The target is a site-specific integrase from Blautia wexlerae.

Target sequence: MVQQDNFLTYIKNSKYAYYYPLFVFILETALRVGEVCGLTWDDVDLEHGFVNITHQLQYNNVGKDACQYQILTPKSKSGVRNVPLSNAARDALMEQMKNQIEMDKKTEIEIDGYKDFVFSNRQNKPFITQTIGRILNRIVDDYNSDIKKFGGTIEPLPHIHPHGRVIIGTS

Starting minibinder sequence: MRKLTLRQIVKLSMKVMQGGDASFADVLAFLKRAFRRIRASRGSGSDSDEKIFGNLIALLRYIYESRQ

Structure prediction before any mutation:
């Protein structure tokens, strides 16, 4: 996937490098963004290269006061699955865990018994799906601007609406 | 003698390996002893604890292999 590889390389070498492991993982696995947000280290098997998908994390208005994190579990067993990881996806998780340990970062929030989230924002909280979409499209805008200046033949990326899965290019 | 978490022990182990002061085998043996001690103090290792420890070992191997 030349478009995906170009985009990920751009992220790695840009001011967005903090998000590189997150977007490698999202694009390599094509999981629902809510499933990525809800992933905990208990769901990950780095030795054998799998993740166990059992839930999503959403940030919704569940009352009149304010939005809250909410764990959503699938209604059927078909939504609960083990997903094998490509080498790139597994290495992204390795780098994410390494960075958290080096920076002494561990999410302190617990939501419906789920804790130790794999991906966290700069405030050390799990990502909100809407925030991932905004970050992704900001990166897309900057990437497209840069390749327009210097890329000549590289095709720009469209904006992405990650209510579900994120896919770059026509596979 | 301060009490260190498994992650803090791994962070120190990463620094020791990066400095060339200990082999991966020595670091692994140390971590297995530390984990066994922590498990004994809790009465039993939960599935969560075993998964986290396995992930930390896999991470250390990943870091070691990246530097070889």
């Amino acid at each position: 996937m030349v478009q995906q590889d170009n985009f990920l390389t751009y992220i790695k070498n840009s001011k967005y490098a903090y998000y590189y492991p997150l977007f490698v993982f999202i694009l390599e696995t094509a999981l629902r963004v809510g499933e990525v947000c809800g992933l905990t280290w208990d769901d990950v098997d780095l030795e054998h290269g799998f993740v166990n998908i059992t839930h999503q994390l959403q940030y919704n208005n569940v009352g009149k006061d304010a939005c809250q994190y909410q764990i959503l579990t699938p209604k059927s067993k078909s939504g609960v699955r083990n997903v094998p990881l490509s080498n790139a996806a597994r290495d992204a998780l390795m780098e994410q865990m390494k960075n958290q340990i080096e920076m002494d970062k561990k999410t302190e929030i617990e939501i419906d018994g789920y804790k130790d989230f794999v991906f966290s924002n700069r405030q050390n909280k799990p990502f909100i799906t809407q925030t991932i979409g905004r970050i992704l499209n900001r990166i897309v805008d900057d990437y497209n601007s840069d390749i327009k200046k210097f890329g000549g033949t590289i095709e720009p990326l469209p904006h992405i609406h990650p209510h579900g899965r994120v896919i770059i290019g026509t596979s | 003698m301060r009490k260190l978490t498994l992650r803090q022990i791994v962070k120190l182990s990463m620094k020791v390996m990066q400095g060339g002061d200990a082999s991966f085998a020595d670091v692994l043996a140390f971590l297995k002893r530390a984990f066994r001690r922590i498990r004994a103090s809790r009465g039993s290792g939960s599935d969560s604890d075993e998964k986290i420890f396995g992930n930390l070992i896999a991470l250390l191997r990943y870091i070691y292999e990246s530097r070889q």

The structures and binding effects described here, however plausible, were computed and not measured.

## Mutant 1: L6N

When L6N was applied, the predicted contact with the target weakened. Position 6, in the binder's first helix, made no lasting contact as either leucine or asparagine. Farther away, binder K51 lost its salt bridge to target D45. Asparagine is less suited to helices than leucine and may have unsettled the fold, but the contacts offered no direct explanation.

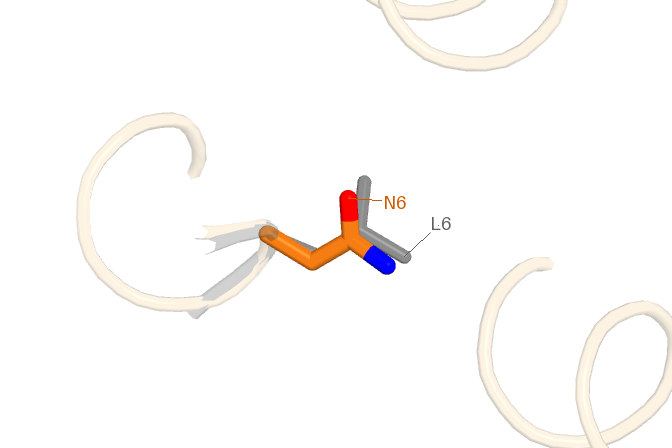
L6N, with the old side chain in gray and the new one in orange; target residues, blue in these close-ups, are too distant to appear here. Throughout, dashed lines are the polar contacts of just the one model drawn; the text follows the consensus of the predictions, so the two can differ.

## Mutant 2: E50D

Predicted affinity following E50D turned out about the same. This replacement shortened an acidic side chain in the binder's third helix while keeping its charge. Neither version engaged the target steadily, so there was probably little to gain or lose. The parent sequence kept E50.

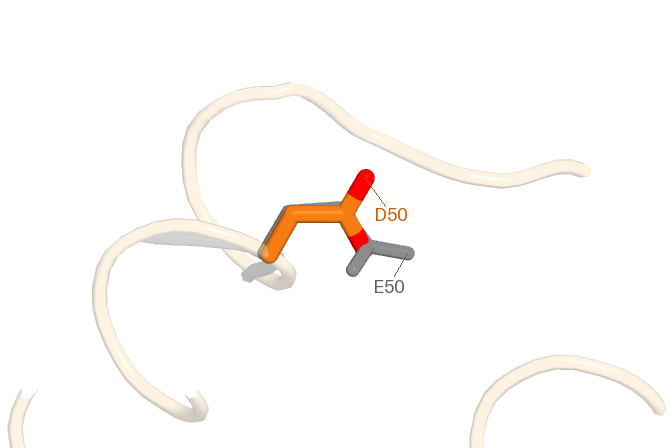
E50D, with no target residue near enough to draw.

## Mutant 3: Y62I

In the modelling, Y62I appeared to compromise binding. Y62, in the third helix, had lain against D91, M94 and E95 on a target helix and formed a hydrogen bond with E95. Isoleucine reached only M94. Other contacts shifted, with binder L56 meeting target M97 and I101, but these evidently did not make up for the missing ring and its polar tip.

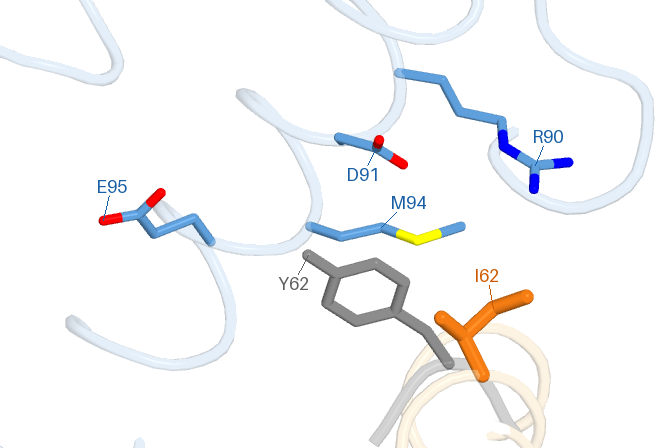
Y62I beside target R90, D91, M94 and E95.

## Mutant 4: N55F+Y62K

In this binder, N55F+Y62K sharply reduced predicted binding, and no reliable complex emerged. N55, also in the third helix, had made hydrogen bonds to the target backbone at W41, V44 and L46 while resting against L46 and M97. Phenylalanine cannot supply those bonds, and lysine lacks the flat ring of Y62. Either replacement could have been responsible.

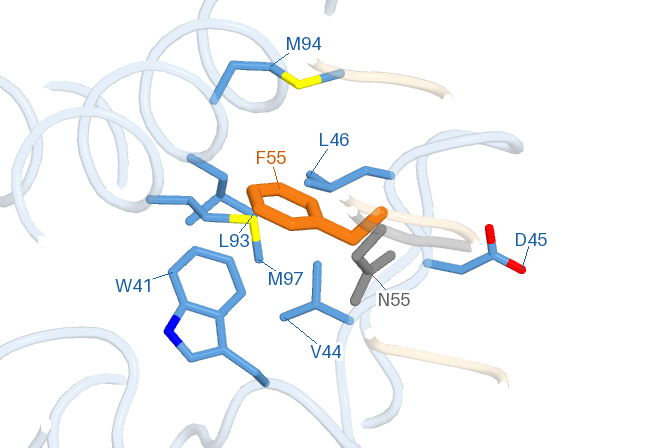
N55F laid onto the parent's pose, among target W41, V44, D45, L46, L93, M94 and M97.

## Mutant 5: R7K+S48N

With R7K+S48N, interaction with the target was predicted to be disfavoured. R7, in the first helix, had leaned on target I101 and donated hydrogen bonds to Q100 and the backbone of K105, whereas lysine only grazed I101. In the third helix, S48's hydrogen bond to target D42 gave way to a faint touch from asparagine. Binder N55 also lost part of its hold. Both replacements gave up polar contacts, so their effects could not be separated.

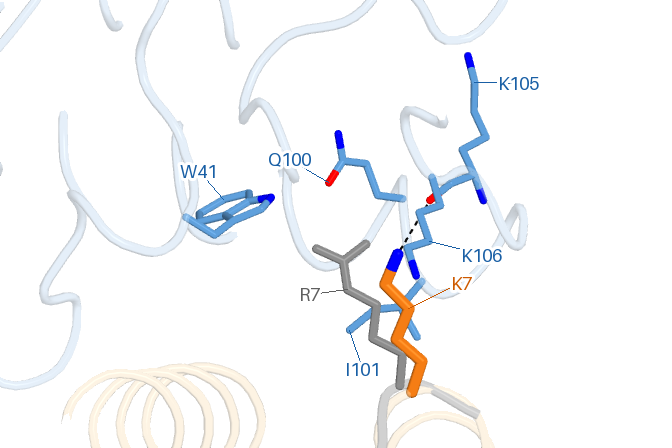
R7K near target W41, Q100, I101, K105 and K106.

## Mutant 6: L59F

Once L59F was applied, the modelled interaction weakened. L59, in the third helix, had nestled against target M94, M97 and K98. Phenylalanine kept those neighbours and reached I101 too, but binder R7 lost its contact with I101 and binder N55 its contact with M97. The ring may have crowded a space that leucine already filled well.

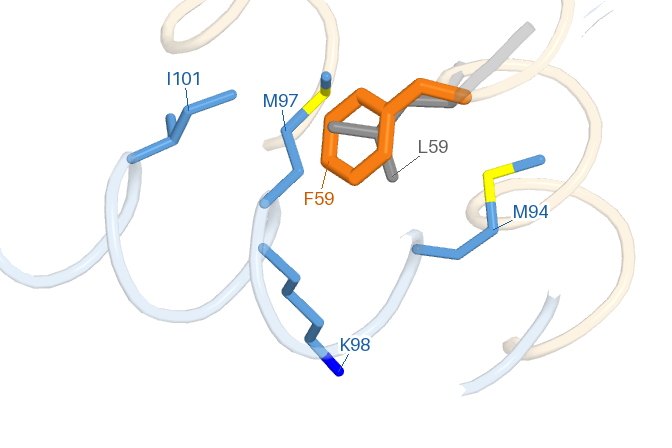
L59F against target M94, M97, K98 and I101.

## Mutant 7: I63M

Computed affinity following I63M came out essentially unchanged. Both side chains rested on target K98 from the third helix, presumably using the lysine's hydrocarbon stem as a greasy surface. Binder Y62 stopped packing against target E95, at no evident cost. I63 stayed in the parent sequence.

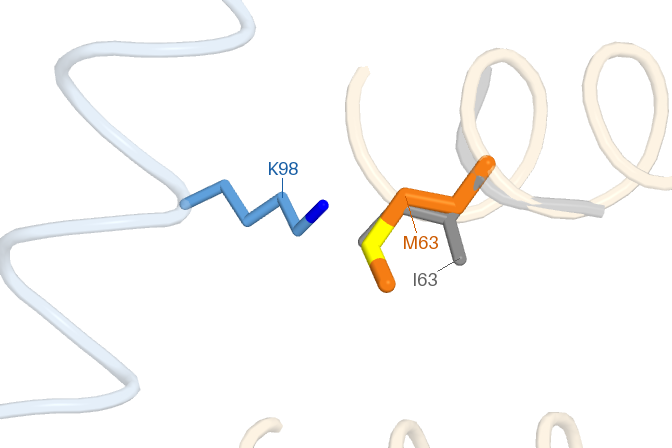
I63M next to target K98.

## Mutant 8: N55E+Y62N

According to the predictions, N55E+Y62N severely compromised binding, leaving no trustworthy binding arrangement. Glutamate cannot donate hydrogen bonds to backbone carbonyls as asparagine can, and it would bring a negative charge close to target D42 and D45. At position 62, asparagine is much smaller than the ring that had covered target M94. Both replacements were plausible causes.

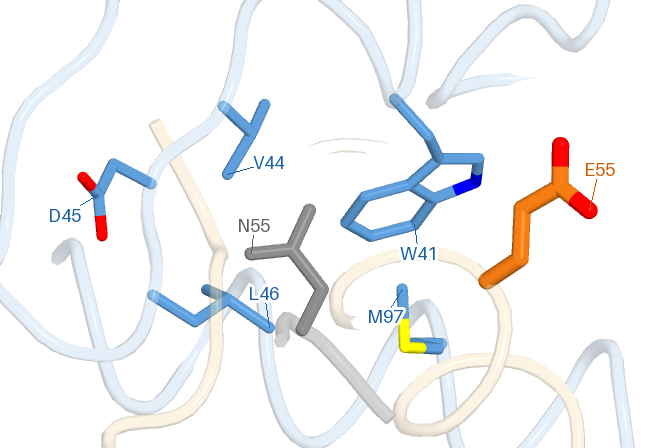
N55E laid onto the parent's pose, with target W41, V44, D45, L46 and M97.

## Mutant 9: N55R

In this binder, N55R greatly reduced the expected binding, and the complex could not be modelled with confidence. Here position 55 changed alone. Arginine is a good hydrogen-bond donor, but it is far longer than asparagine. The target backbone around W41, V44 and L46 seemed to require a donor of the right size in the right place.

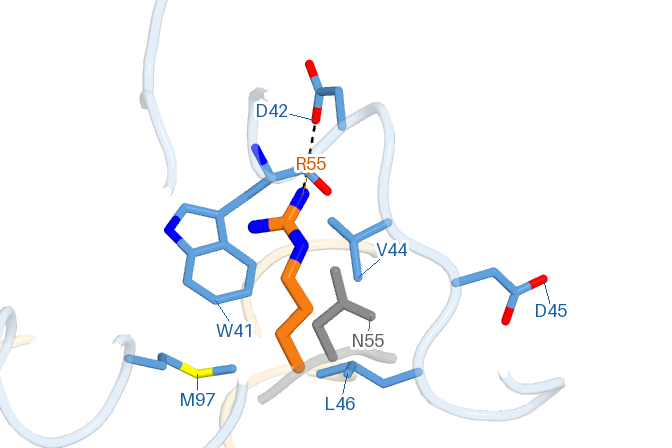
N55R among target W41, D42, V44, D45, L46 and M97.

## Mutant 10: K11E+L59W

Under K11E+L59W, the computed interaction was strongly disfavoured, with no dependable docking position. From the first helix, K11 had packed along target I101, E102 and D104, bonding to the E102 backbone and forming a salt bridge with D104. Glutamate would turn that attraction into repulsion. Tryptophan, meanwhile, added more bulk where phenylalanine had already fared poorly. The pair did not reveal which mattered more.

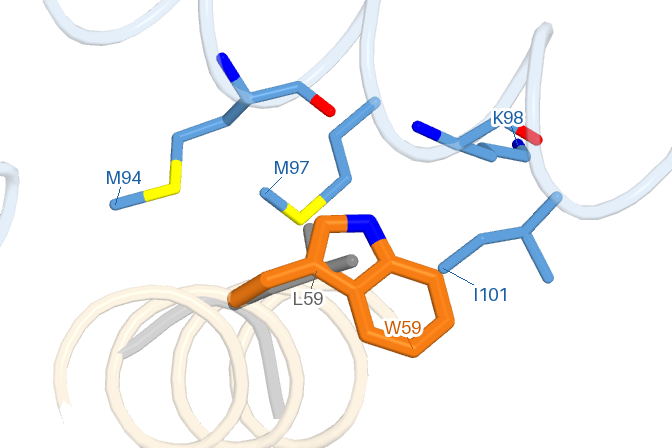
L59W beside target M94, M97, K98 and I101.

## Mutant 11: N55Q

When N55Q was introduced, predicted contact with the target weakened. Glutamine preserved the hydrogen bonds to the backbone of target W41, V44 and L46, but lost the packing on M97. Binder K51 traded its salt bridge with target D45 for a bond to the D42 backbone. Keeping the amide apparently preserved the binding mode, while the extra methylene made for a poorer fit.

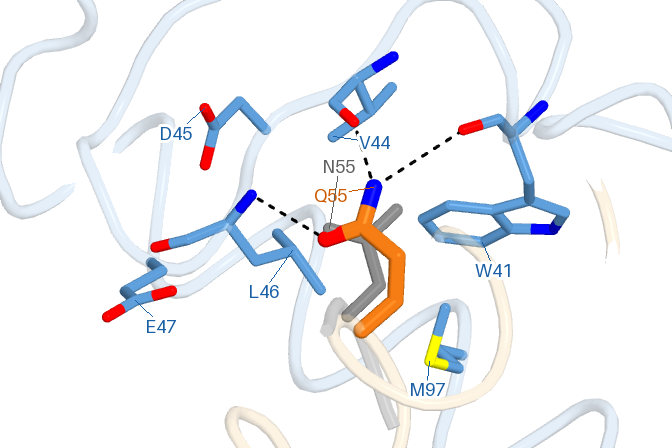
N55Q with target W41, V44, D45, L46, E47 and M97.

## Mutant 12: R7A

Modelled affinity following R7A turned out lower. Alanine only brushed target I101 and could not bond to Q100 or the K105 backbone. Made alone, this replacement suggested that arginine's reach and hydrogen-bonding tip were useful where the target helix runs into a loop.

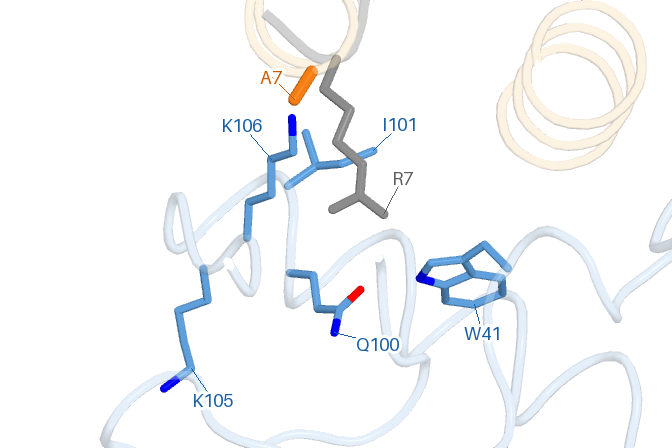
R7A near target W41, Q100, I101, K105 and K106.

## Mutant 13: K51R+I52W

By the calculations, K51R+I52W appeared roughly neutral. In the third helix, arginine lay against target D42, V44 and D45 without lysine's salt bridge to D45. Tryptophan gave up I52's contact with target W41 and only skimmed M97. The first helix gained some contacts and lost others. Gains and losses may have cancelled, and neither replacement was kept.

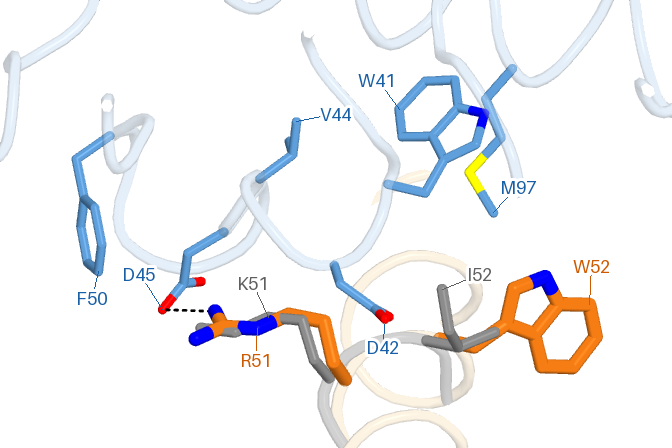
K51R+I52W with target W41, D42, V44, D45, F50 and M97.

## Mutant 14: K51E

In this binder, K51E cut predicted binding drastically, and no convincing complex was found. K51 had sat against target D42 and D45, so glutamate would face acidic neighbours. The previous mutant had lost the D45 salt bridge without an overall penalty, which made charge repulsion a likelier explanation than the missing bridge alone.

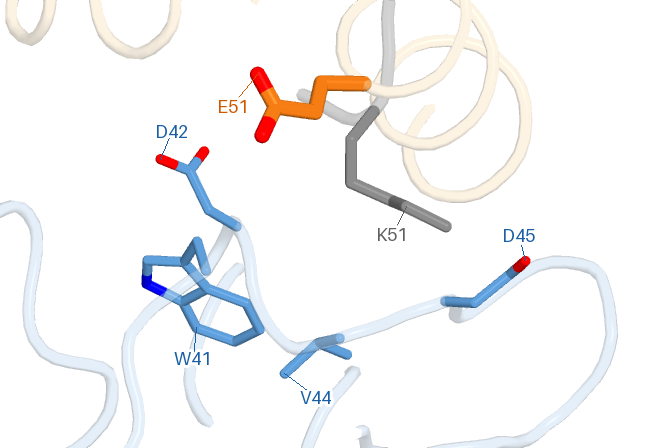
K51E laid onto the parent's pose, near target W41, D42, V44 and D45.

## Mutant 15: S13L

With S13L, interaction with the target was predicted to be favoured. Neither serine nor leucine made steady target contact from this position in the first helix. Along the same helix, however, R7 gained a salt bridge to target D116, and V10 settled against target I101. Leucine favours helices more than serine does and may have steadied or repositioned this one, an indirect effect that the contacts could not confirm. This mutant became the parent sequence.

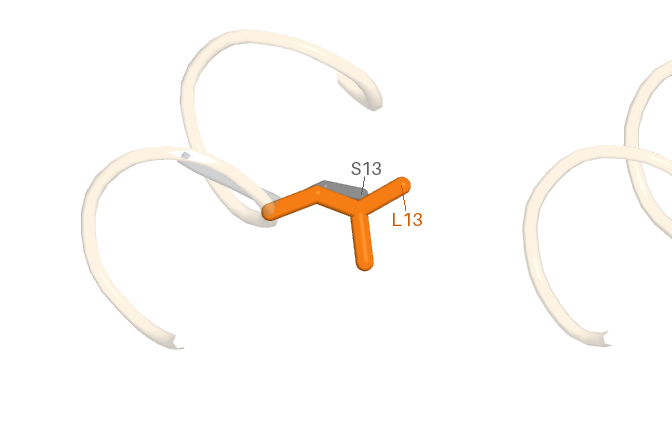
S13L, with no target residue close enough to show.

## Mutant 16: Y62A

When Y62A was applied to the new parent sequence, the computed interaction weakened greatly. Alanine still touched target M94 but lost the packing on D91 and the hydrogen bond to E95. Binder R7 also lost its contacts with target I101, K105 and D116, while binder M17 met target K98 and I101. Removing the ring seemed to shift the binder across the whole site.

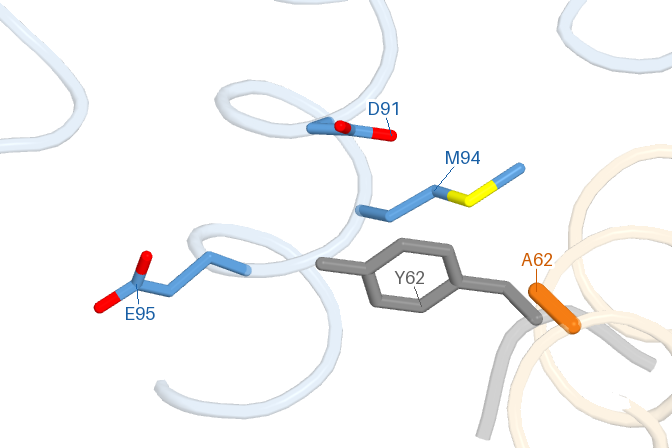
Y62A beside target D91, M94 and E95.

## Mutant 17: N55L+L59E

Expected affinity following N55L+L59E turned out far lower, with no credible placement of the binder. Leucine is close to asparagine in size, but its side chain cannot hydrogen-bond to the target backbone. Glutamate at position 59 would press a charge against target M94 and M97. Each replacement looked poorly matched to its surroundings, though neither was tested alone.

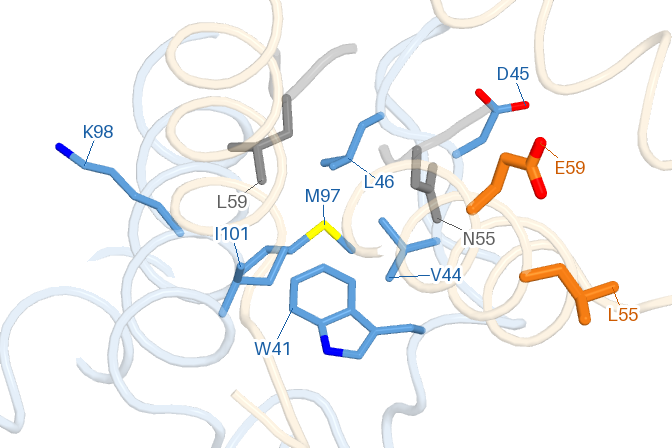
N55L+L59E laid onto the parent's pose, with target W41, V44, D45, L46, M97, K98 and I101.

## Mutant 18: G54R+Y62W

In the modelling, G54R+Y62W appeared to boost binding. Tryptophan kept the packing on target D91 and M94, and formed a hydrogen bond to D91 in place of tyrosine's bond to E95. This fitted a preference for a large ring carrying a donor. G54, in the third helix, had made no steady contact, and arginine only just reached target E47, though it may have added charge attraction or stiffened the helix. Neither replacement could be credited alone, and both entered the parent sequence.

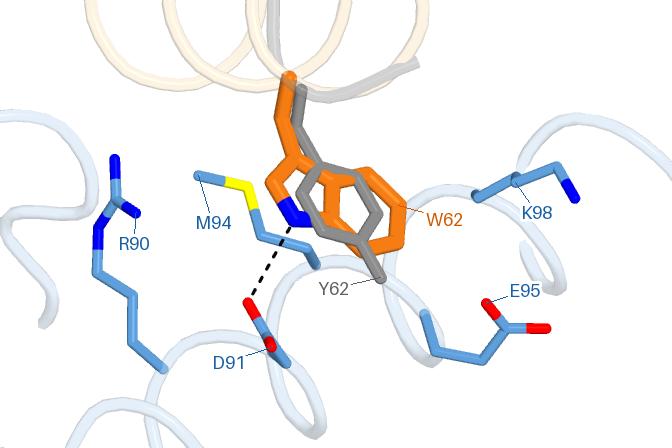
Y62W against target R90, D91, M94, E95 and K98.

## Mutant 19: L4P+I63M

In this binder, L4P+I63M left predicted binding about where it was. Position 4, in a loop near the binder's N-terminus, had no sustained target contact as leucine or proline. Methionine at position 63 again lay against target K98, just as isoleucine had. The parent sequence was retained.

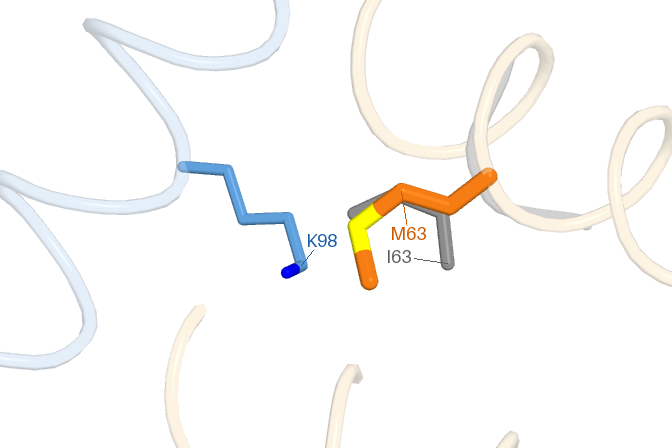
I63M alongside target K98.

## What this target wants

The best design carried S13L+G54R+Y62W, and its predicted binding was far better than that of the starting design, with a confidently modelled interface.

Final sequence: MRKLTLRQIVKLLMKVMQGGDASFADVLAFLKRAFRRIRASRGSGSDSDEKIFRNLIALLRWIYESRQ

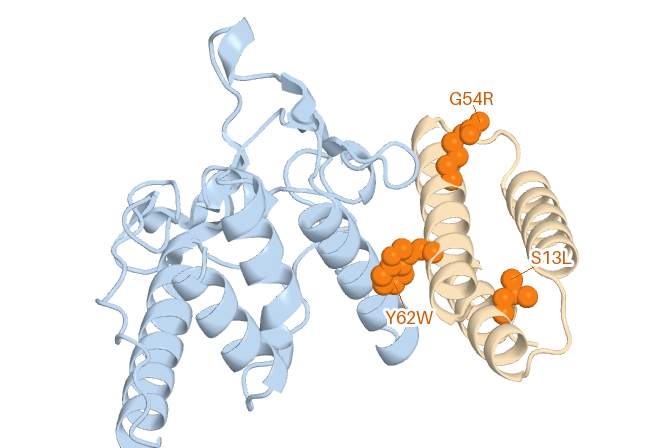
The final complex, with the target in pale blue, the binder in pale orange and the side chains that differ from the start as orange spheres.

The predictions favour a binder whose third helix combines precise hydrogen bonding with well-sized packing. Position 55 did best as asparagine, whose short amide met the target backbone at W41, V44 and L46. Even glutamine fell short. Position 59 suited leucine against target M94, M97 and K98, while position 62 preferred an aromatic donor, tyrosine or tryptophan, over target D91 and M94. Position 63 accepted either isoleucine or methionine. In the final model, binder S48, I52 and A58 added contacts with target D42, W41 and L46, respectively.

Around this core, the predictions favour positive side chains facing the target's acidic residues: R7 toward D116, K11 toward D104, and lysine or perhaps arginine at position 51 near D42 and D45. Binder V10 and M14 supplied hydrophobic cover for target I101. Leucines at positions 6 and 13 also scored better than the polar alternatives tried, despite making no steady target contact, possibly by supporting the first helix.

The changes to avoid, on these predictions, are replacing N55, shortening R7, removing the ring at position 62, adding bulk at position 59 and placing an acid at position 51. An acid at position 11 or 59 also looks risky, although each was seen only alongside another replacement.